Side-chain changes in a minibinder against a Campylobacter phage integrase domain

A methionine flanked by an arginine in the target sequence marked the place where the hydrophobic part of the binding site met its basic edge. The target was a phage integrase central domain-containing protein from Campylobacter, possibly a single domain of it, and the binder was a helical design of 92 residues. All structures and outcomes described here were computed predictions of the interface, and none was measured at the bench.

Target sequence: MSIKEARDKKNEIKILLKTNESIREKEECDTSFRKIAEQYFLQRNDITKRTLNESIKRMENHCYPIIGDIPISNLKRSDILNVLEKIKLQKN

Starting binder: SIEEEIKKYKEEFIILVQETEDDEELVEFFKEIFRELFEIVEEIIEEESSSGSSSDDDEKLEILRELFELLVPFFRIIRYFRKIKRMERKEQ

Predicted starting complex, target first:
Amino acid sequence: MSIKEARDKKNEIKILLKTNESIREKEECDTSFRKIAEQYFLQRNDITKRTLNESIKRMENHCYPIIGDIPISNLKRSDILNVLEKIKLQKN
Amino acid sequence: SIEEEIKKYKEEFIILVQETEDDEELVEFFKEIFRELFEIVEEIIEEESSSGSSSDDDEKLEILRELFELLVPFFRIIRYFRKIKRMERKEQ
């Protein structure tokens, strides 16, 4: 085995290790804020359909564009405050 | 009537905290967010307008309602996630 072949093999192993890390990160991304919020709204049966739809629209308009794809376990106070500040600045 | 709406939302927050007493970590997290939200609300109220018209009060009420009506479901969604995570641990 040449030195070049050993170097190429090492790089292939590094790529495989990165793929495994990416798979684990993807599983955490499957628990995004949007995904949990959708599950929450599906199981909510104690409010009117009108109230439910208004809450969903607020999430679609204000939350999901900013935090919808953030894994909910990584969500920070600053992410939430950013959403609130943008609502405050919306005058139009 | 802005002051009456703020009092109503403070009372709703207190009820939400009482419903969530089993998760002290979440309660403390949202107490910090609510404190910062009330600072934003005070800035909105103290914003002086040259017009004392009811339409200016209506704009402030609309922003206030958007902020609070978003934050309550947001709290409930995170609480829902944390309940799911606790159930998954118990099933192990």
């Amino acid at each position: 085995m040449s030195i070049k072949e050993a170097r190429d093999k090492k790089n292939e192993i590094k790529i495989l290790l990165k793929t495994n890390e990416s798979i684990r990160e993807k599983e955490e991304c499957d628990t995004s804020f949007r995904k949990i919020a959708e599950q929450y709204f599906l199981q909510r049966n104690d409010i009117t359909k009108r109230t439910l739809n208004e809450s969903i629209k607020r999430m679609e308009n204000h939350c999901y564009p900013i935090i919808g794809d953030i894994p909910i376990s990584n969500l920070k106070r600053s992410d939430i405050l950013n959403v609130l500040e943008k609502i405050k600045l919306q005058k139009n | 009537s802005i002051e009456e709406e703020i009092k109503k939302y403070k009372e709703e927050f207190i009820i939400l905290v009482q419903e969530t007493e089993d998760d002290e970590e979440l309660v403390e997290f949202f107490k910090e967010i609510f404190r910062e939200l009330f600072e934003i609300v005070e800035e909105i109220i103290e914003e002086e307008s040259s017009s004392g018209s009811s339409s200016d009060d209506d704009e402030k009420l609309e922003i206030l309602r958007e902020l609070f009506e978003l934050l309550v479901p947001f709290f409930r969604i995170i609480r829902y996630f944390r309940k799911i995570k606790r159930m998954e641990r118990k099933e192990q």

The binder's third helix laid F74 and I77 against hydrophobic target residues, while its second helix ran along the target from R77 to K88. Each round introduced mutations into the current lead, the best binder up to that point.

The first round tested L70T, in the third helix, where the leucine had touched target R58, M59, H62 and C63. The modelled interaction got stronger, and the variant became the current lead. Threonine contacted target H62 and I87, suggesting that a smaller, partly polar side chain fitted this edge more comfortably.

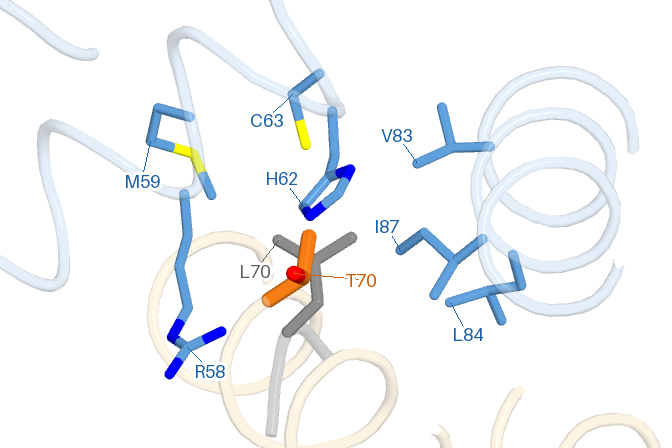
L70T among target R58, M59, H62, C63 and I87, with the old side chain gray, the new one orange and target residues blue. Each close-up shows one of several predicted models, with close polar atoms joined by dashes; the text follows the consensus of the predictions, so the two can differ.

Next, I63V shortened a third-helix residue that had rested against target K91. The variant scored level with the lead and was set aside. Valine only grazed target I87 and K88, so the contact with K91 had probably contributed little.

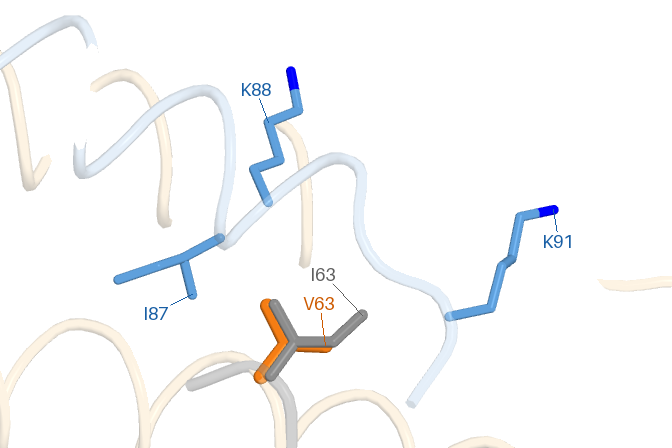
I63V near target I87, K88 and K91.

Round three combined E36S/L37R/I40M/I77H. The first three positions, in the second helix, had touched target L81, L84 and K88 respectively, while I77 had sat among target F33, I36, A37, Y40, F41 and M59. The design was a far poorer predicted binder and was discarded. It could not be placed reliably on the target. Putting polar histidine and charged arginine against hydrophobic surfaces was a plausible cause, although no mutation was isolated.

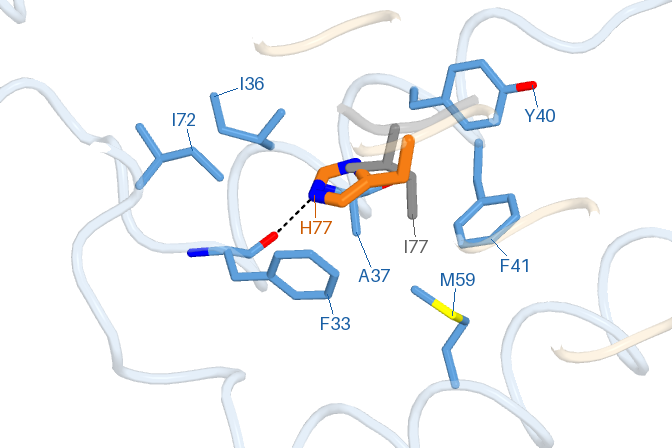
I77H with target F33, I36, A37, Y40, F41 and M59.

F81Y/E88A altered the far end of the third helix, where F81 had met target I36 and I72 and E88 had no lasting partner. The ranking hardly moved, and the lead stood. Tyrosine kept both contacts and alanine made none, implying that the site had room for a hydroxyl on the ring.

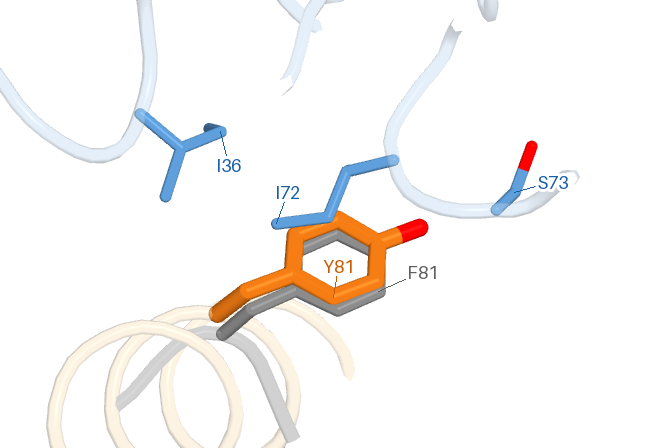
F81Y beside target I36, I72 and S73.

In round five, I33L changed the branching of a second-helix residue lying on target I80. The modelled interaction was about as strong as before, and the mutation was not kept. Leucine reached target R77, I80 and L81, and binder E36 formed a salt bridge with R77. However, binder T70 left target H62 and binder L71 left target I80, so gains and losses may have cancelled.

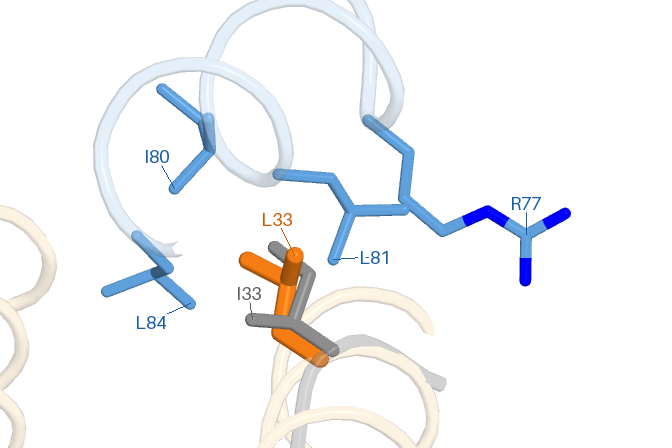
I33L with target R77, I80, L81 and L84.

E43F/E91W replaced two glutamates with aromatic residues. E43, in the second helix, had formed a salt bridge with target K88, whereas E91 had no stable contact. The variant ranked alongside the lead without replacing it. Phenylalanine merely brushed target K88 and tryptophan found no partner, so the bridge appeared dispensable.

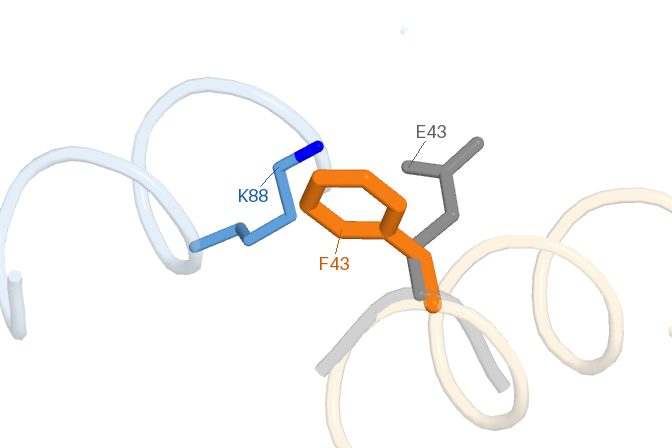
E43F beside target K88.

Round seven tested F74Y on a ring surrounded by target F33, I67, L75 and I80. Predicted binding was essentially unchanged, and phenylalanine stayed. Tyrosine retained all these neighbours except L75, while binder E36 gained a salt bridge to target R77. The shared aromatic ring probably supplied most of the packing.

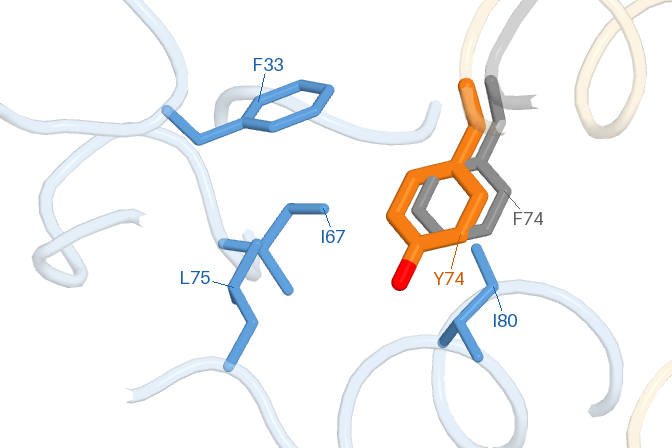
F74Y among target F33, I67, L75 and I80.

E66R reversed the charge of a third-helix residue that had made a salt bridge with target R58 and a hydrogen bond to target H62. It scored about the same as the lead and was dropped. Arginine lay near the like charge of target R58, but it also touched I87 and hydrogen-bonded to the backbone of N92 on the target, which may have offset the repulsion.

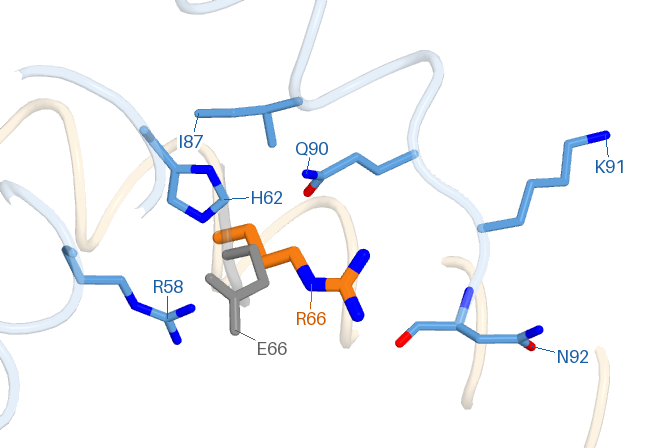
E66R near target R58, H62, I87 and N92.

Round nine introduced F29D/I63Q/Y80V/F81Y. On the target, these residues had respectively contacted R77; K91; I36, Q39, Y40 and Q43; and I36 and I72. The design ranked roughly even with the lead, which was retained. Aspartate paired with target R77 as binder E32 lost that bridge, and glutamine hydrogen-bonded to the backbone of target K88. Valine kept only target Y40, while the new tyrosine preserved its predecessor's contacts. New polar interactions perhaps compensated for lost packing.

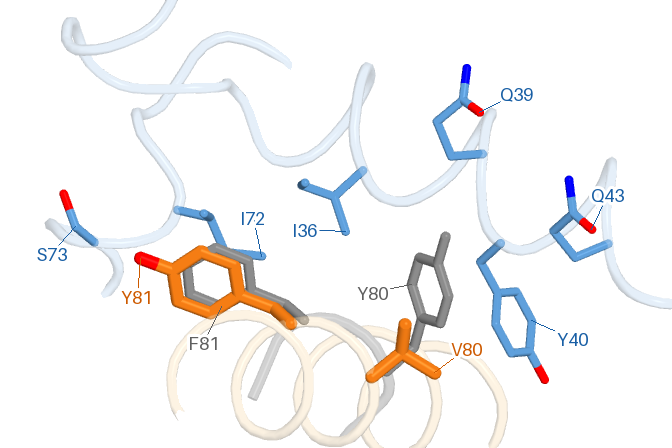
Y80V/F81Y with target I36, Q39, Y40, Q43 and I72.

E36I/Y80N changed a glutamate resting on target L81 and the tyrosine spanning target I36, Q39, Y40 and Q43. The result was a comparable predicted binder and was not carried forward. Isoleucine scarcely reached target L81, and asparagine touched only target Y40. The broad footprint of binder Y80 again seemed to matter less than its size suggested.

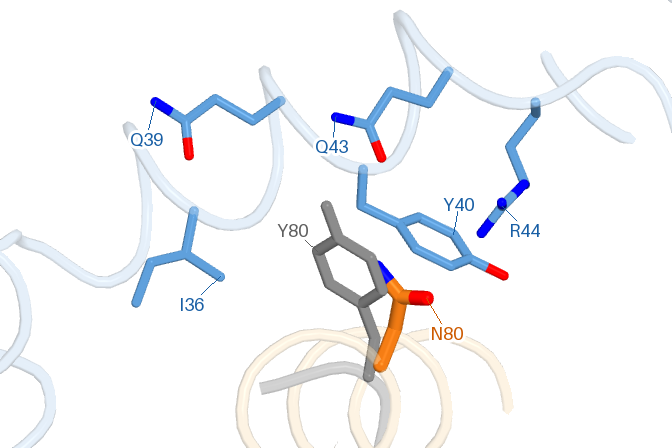
Y80N near target I36, Q39, Y40 and Q43.

Round eleven made E43K/I63L/P73V/R76Y. E43 had paired with target K88, I63 had touched target K91, P73 had lain on target S55 and M59, and R76 had met target Y40 near the like-charged R44. The modelled interaction held steady, leaving the lead in place. Lysine made no lasting contact, leucine added target I87, valine added target F41, and tyrosine stayed on target Y40. Losses elsewhere, including binder I44 against target K88, may have balanced the additions.

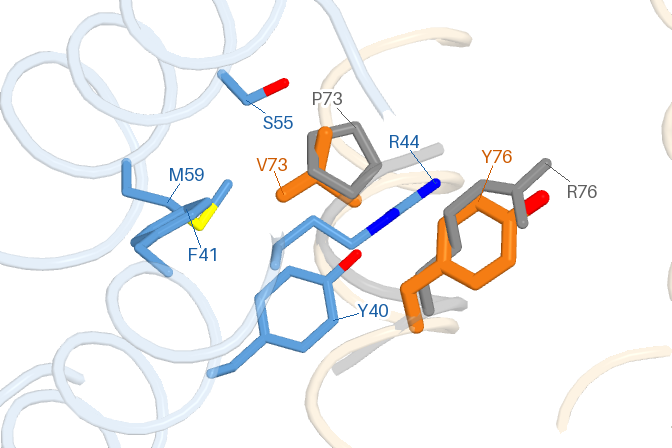
P73V/R76Y with target Y40, F41, R44, S55 and M59.

I40M/P73D replaced the isoleucine against target K88 and the proline against target S55 and M59. This pair scored above the current lead and succeeded it. Methionine extended across target L84, E85 and K88. Aspartate remained on target M59, hydrogen-bonded to S55 and took over the salt bridge to R58 from binder E66. Wider packing and a well-placed negative charge were both plausible contributors, but their effects could not be separated.

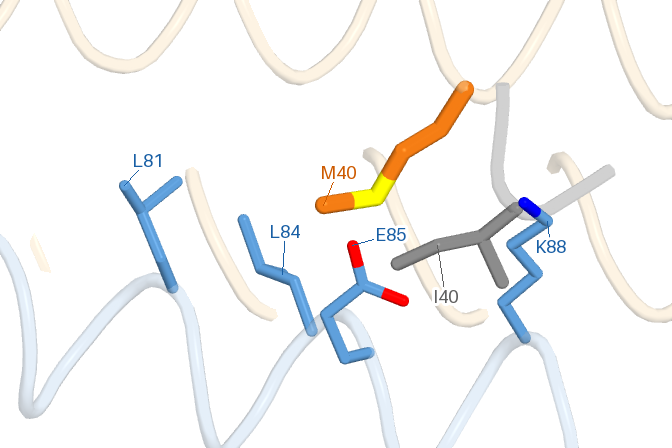
I40M beside target L81, L84, E85 and K88.

Round thirteen spread K10H/V41L/E59R/F81Y over all three helices. Only F81 had held steady contacts, with target I36 and I72. The design ranked higher, and all four mutations were carried forward. Tyrosine kept the same partners, arginine lightly touched target K91 and N92, and histidine and leucine stayed off the interface. Binder E66 also gained packing against target H62 and I87. The contacts did not clearly explain the improvement, and F81Y had already appeared in two neutral combinations.

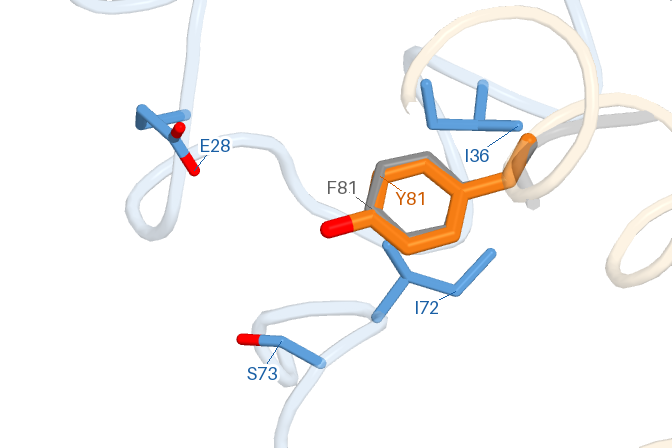
F81Y with target E28, I36, I72 and S73.

F29D/E66H/D73H/E88G followed. F29 had lain on target K76 and R77, E66 on target R58, H62 and I87, and D73 on target S55, R58 and M59, while E88 had no regular partner. The modelled interaction got weaker, and the set was rejected. Neither the new aspartate nor glycine held a contact. Binder H66 kept its packing but lost the hydrogen bond to target H62, and binder H73 retained only target M59. Removing two carboxylates near target R58 was a likely, though unisolated, cost.

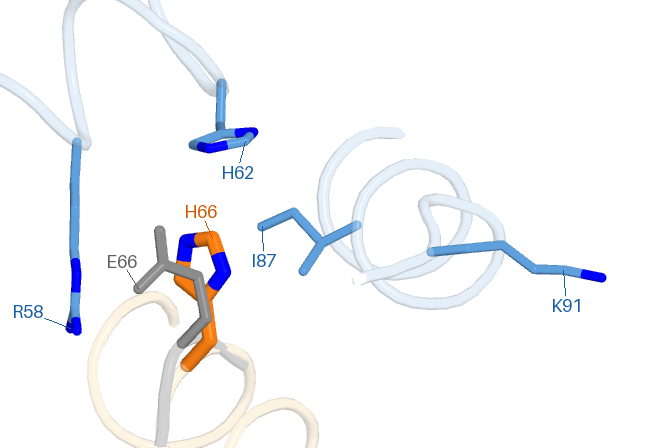
E66H near target R58, H62, I87 and K91.

Round fifteen tested M40L/I63E/D73E/I78V. M40 had covered target L84 and E85, I63 had touched target K91, D73 had engaged target S55, R58 and M59, and I78 had met target I72. The variant scored below the lead and was not adopted. Leucine shifted to target K88, which binder E63 also reached, and valine nearly lost target I72. Binder E73 exchanged the bridge with target R58 for one with R44 and hydrogen-bonded to target Y40 and S55. Either this redirection or the thinner hydrophobic packing could have been responsible.

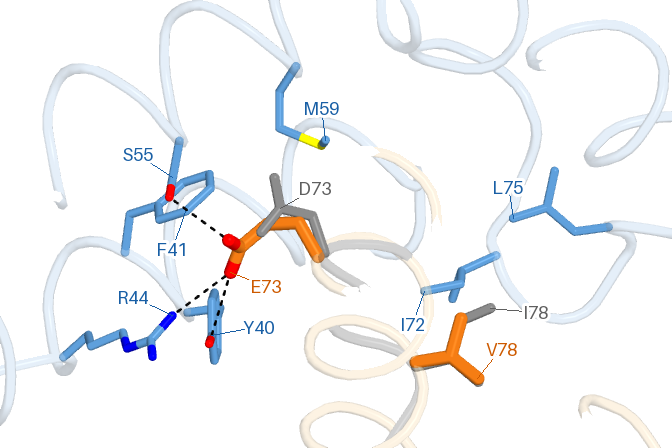
D73E/I78V with target Y40, R44, S55, M59 and I72.

I44E placed a carboxylate where a second-helix isoleucine had leaned on target K88. The design ranked far lower, so isoleucine was retained. Glutamate made only glancing contact with the lysine and formed no salt bridge. Binder M40 also came away from target L84 and E85, suggesting that nonpolar packing along the lysine's hydrocarbon stem had helped seat this part of the helix.

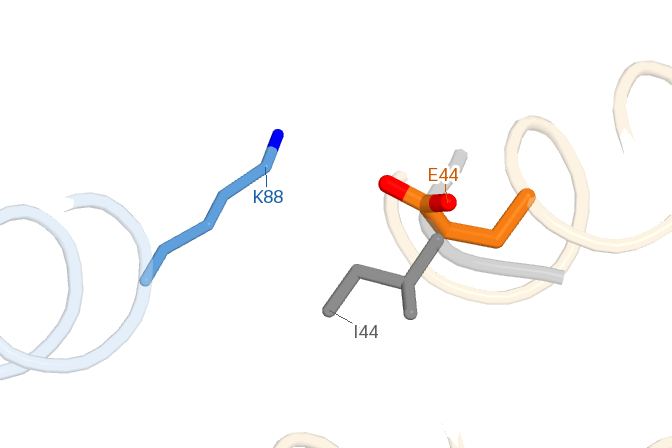
I44E beside target K88.

In round seventeen, L67I altered a third-helix leucine set against target L84 and I87. It gave a poorer predicted binder and was not kept. Isoleucine held both contacts and added target K88, so lost contacts could not account for the result. Branching nearer the backbone may have suited the helix or the local fit less well.

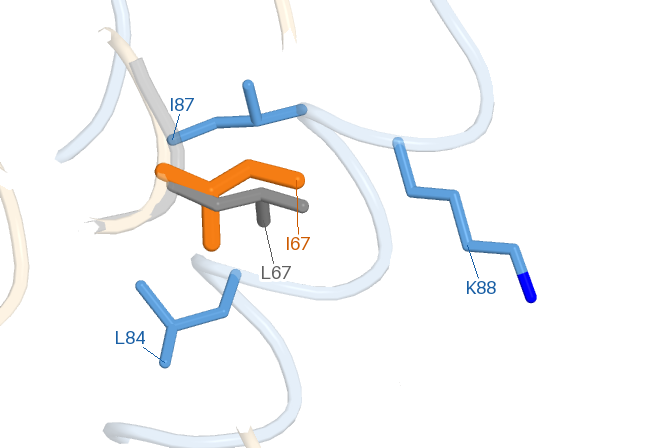
L67I near target L84, I87 and K88, with the old binder superimposed on the new pose.

The best design overall came from round thirteen and carried K10H/I40M/V41L/E59R/L70T/P73D/F81Y. It ranked far higher than the starting binder, and its interface was predicted with confidence.

Final binder: SIEEEIKKYHEEFIILVQETEDDEELVEFFKEIFRELFEMLEEIIEEESSSGSSSDDDRKLEILRELFETLVDFFRIIRYYRKIKRMERKEQ

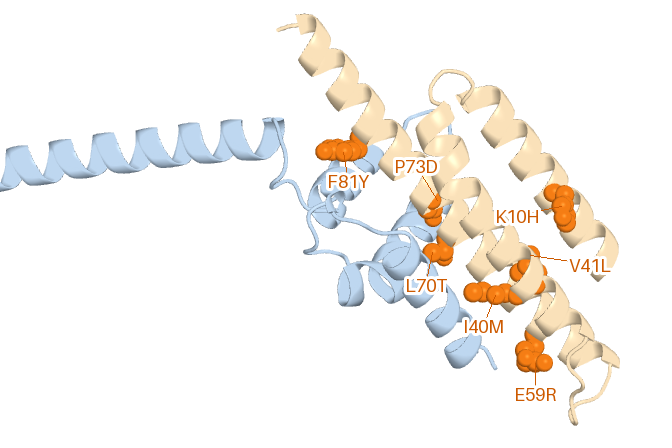
The whole final complex, with the target pale blue, the binder pale orange and side chains that differ from the start as orange spheres.

Taken together, the predictions favored a hydrophobic core on the binder's third helix, with an aromatic ring at position 74 and isoleucine at 77 facing the patch around target F33. At its edge they favored threonine over leucine at binder position 70, and leucine over isoleucine at 67. Aspartate at binder position 73, facing target S55 and R58, was favored jointly with methionine at 40, and position 44 did best with a nonpolar side chain against target K88. Binder positions 33, 43, 63, 66, 80 and 81 were more permissive. The predictions argued against glutamate at 44 despite the nearby lysine and, less certainly because the mutations came in groups, against polar or charged replacements at 37 and 77 or stripping acidic partners from target R58.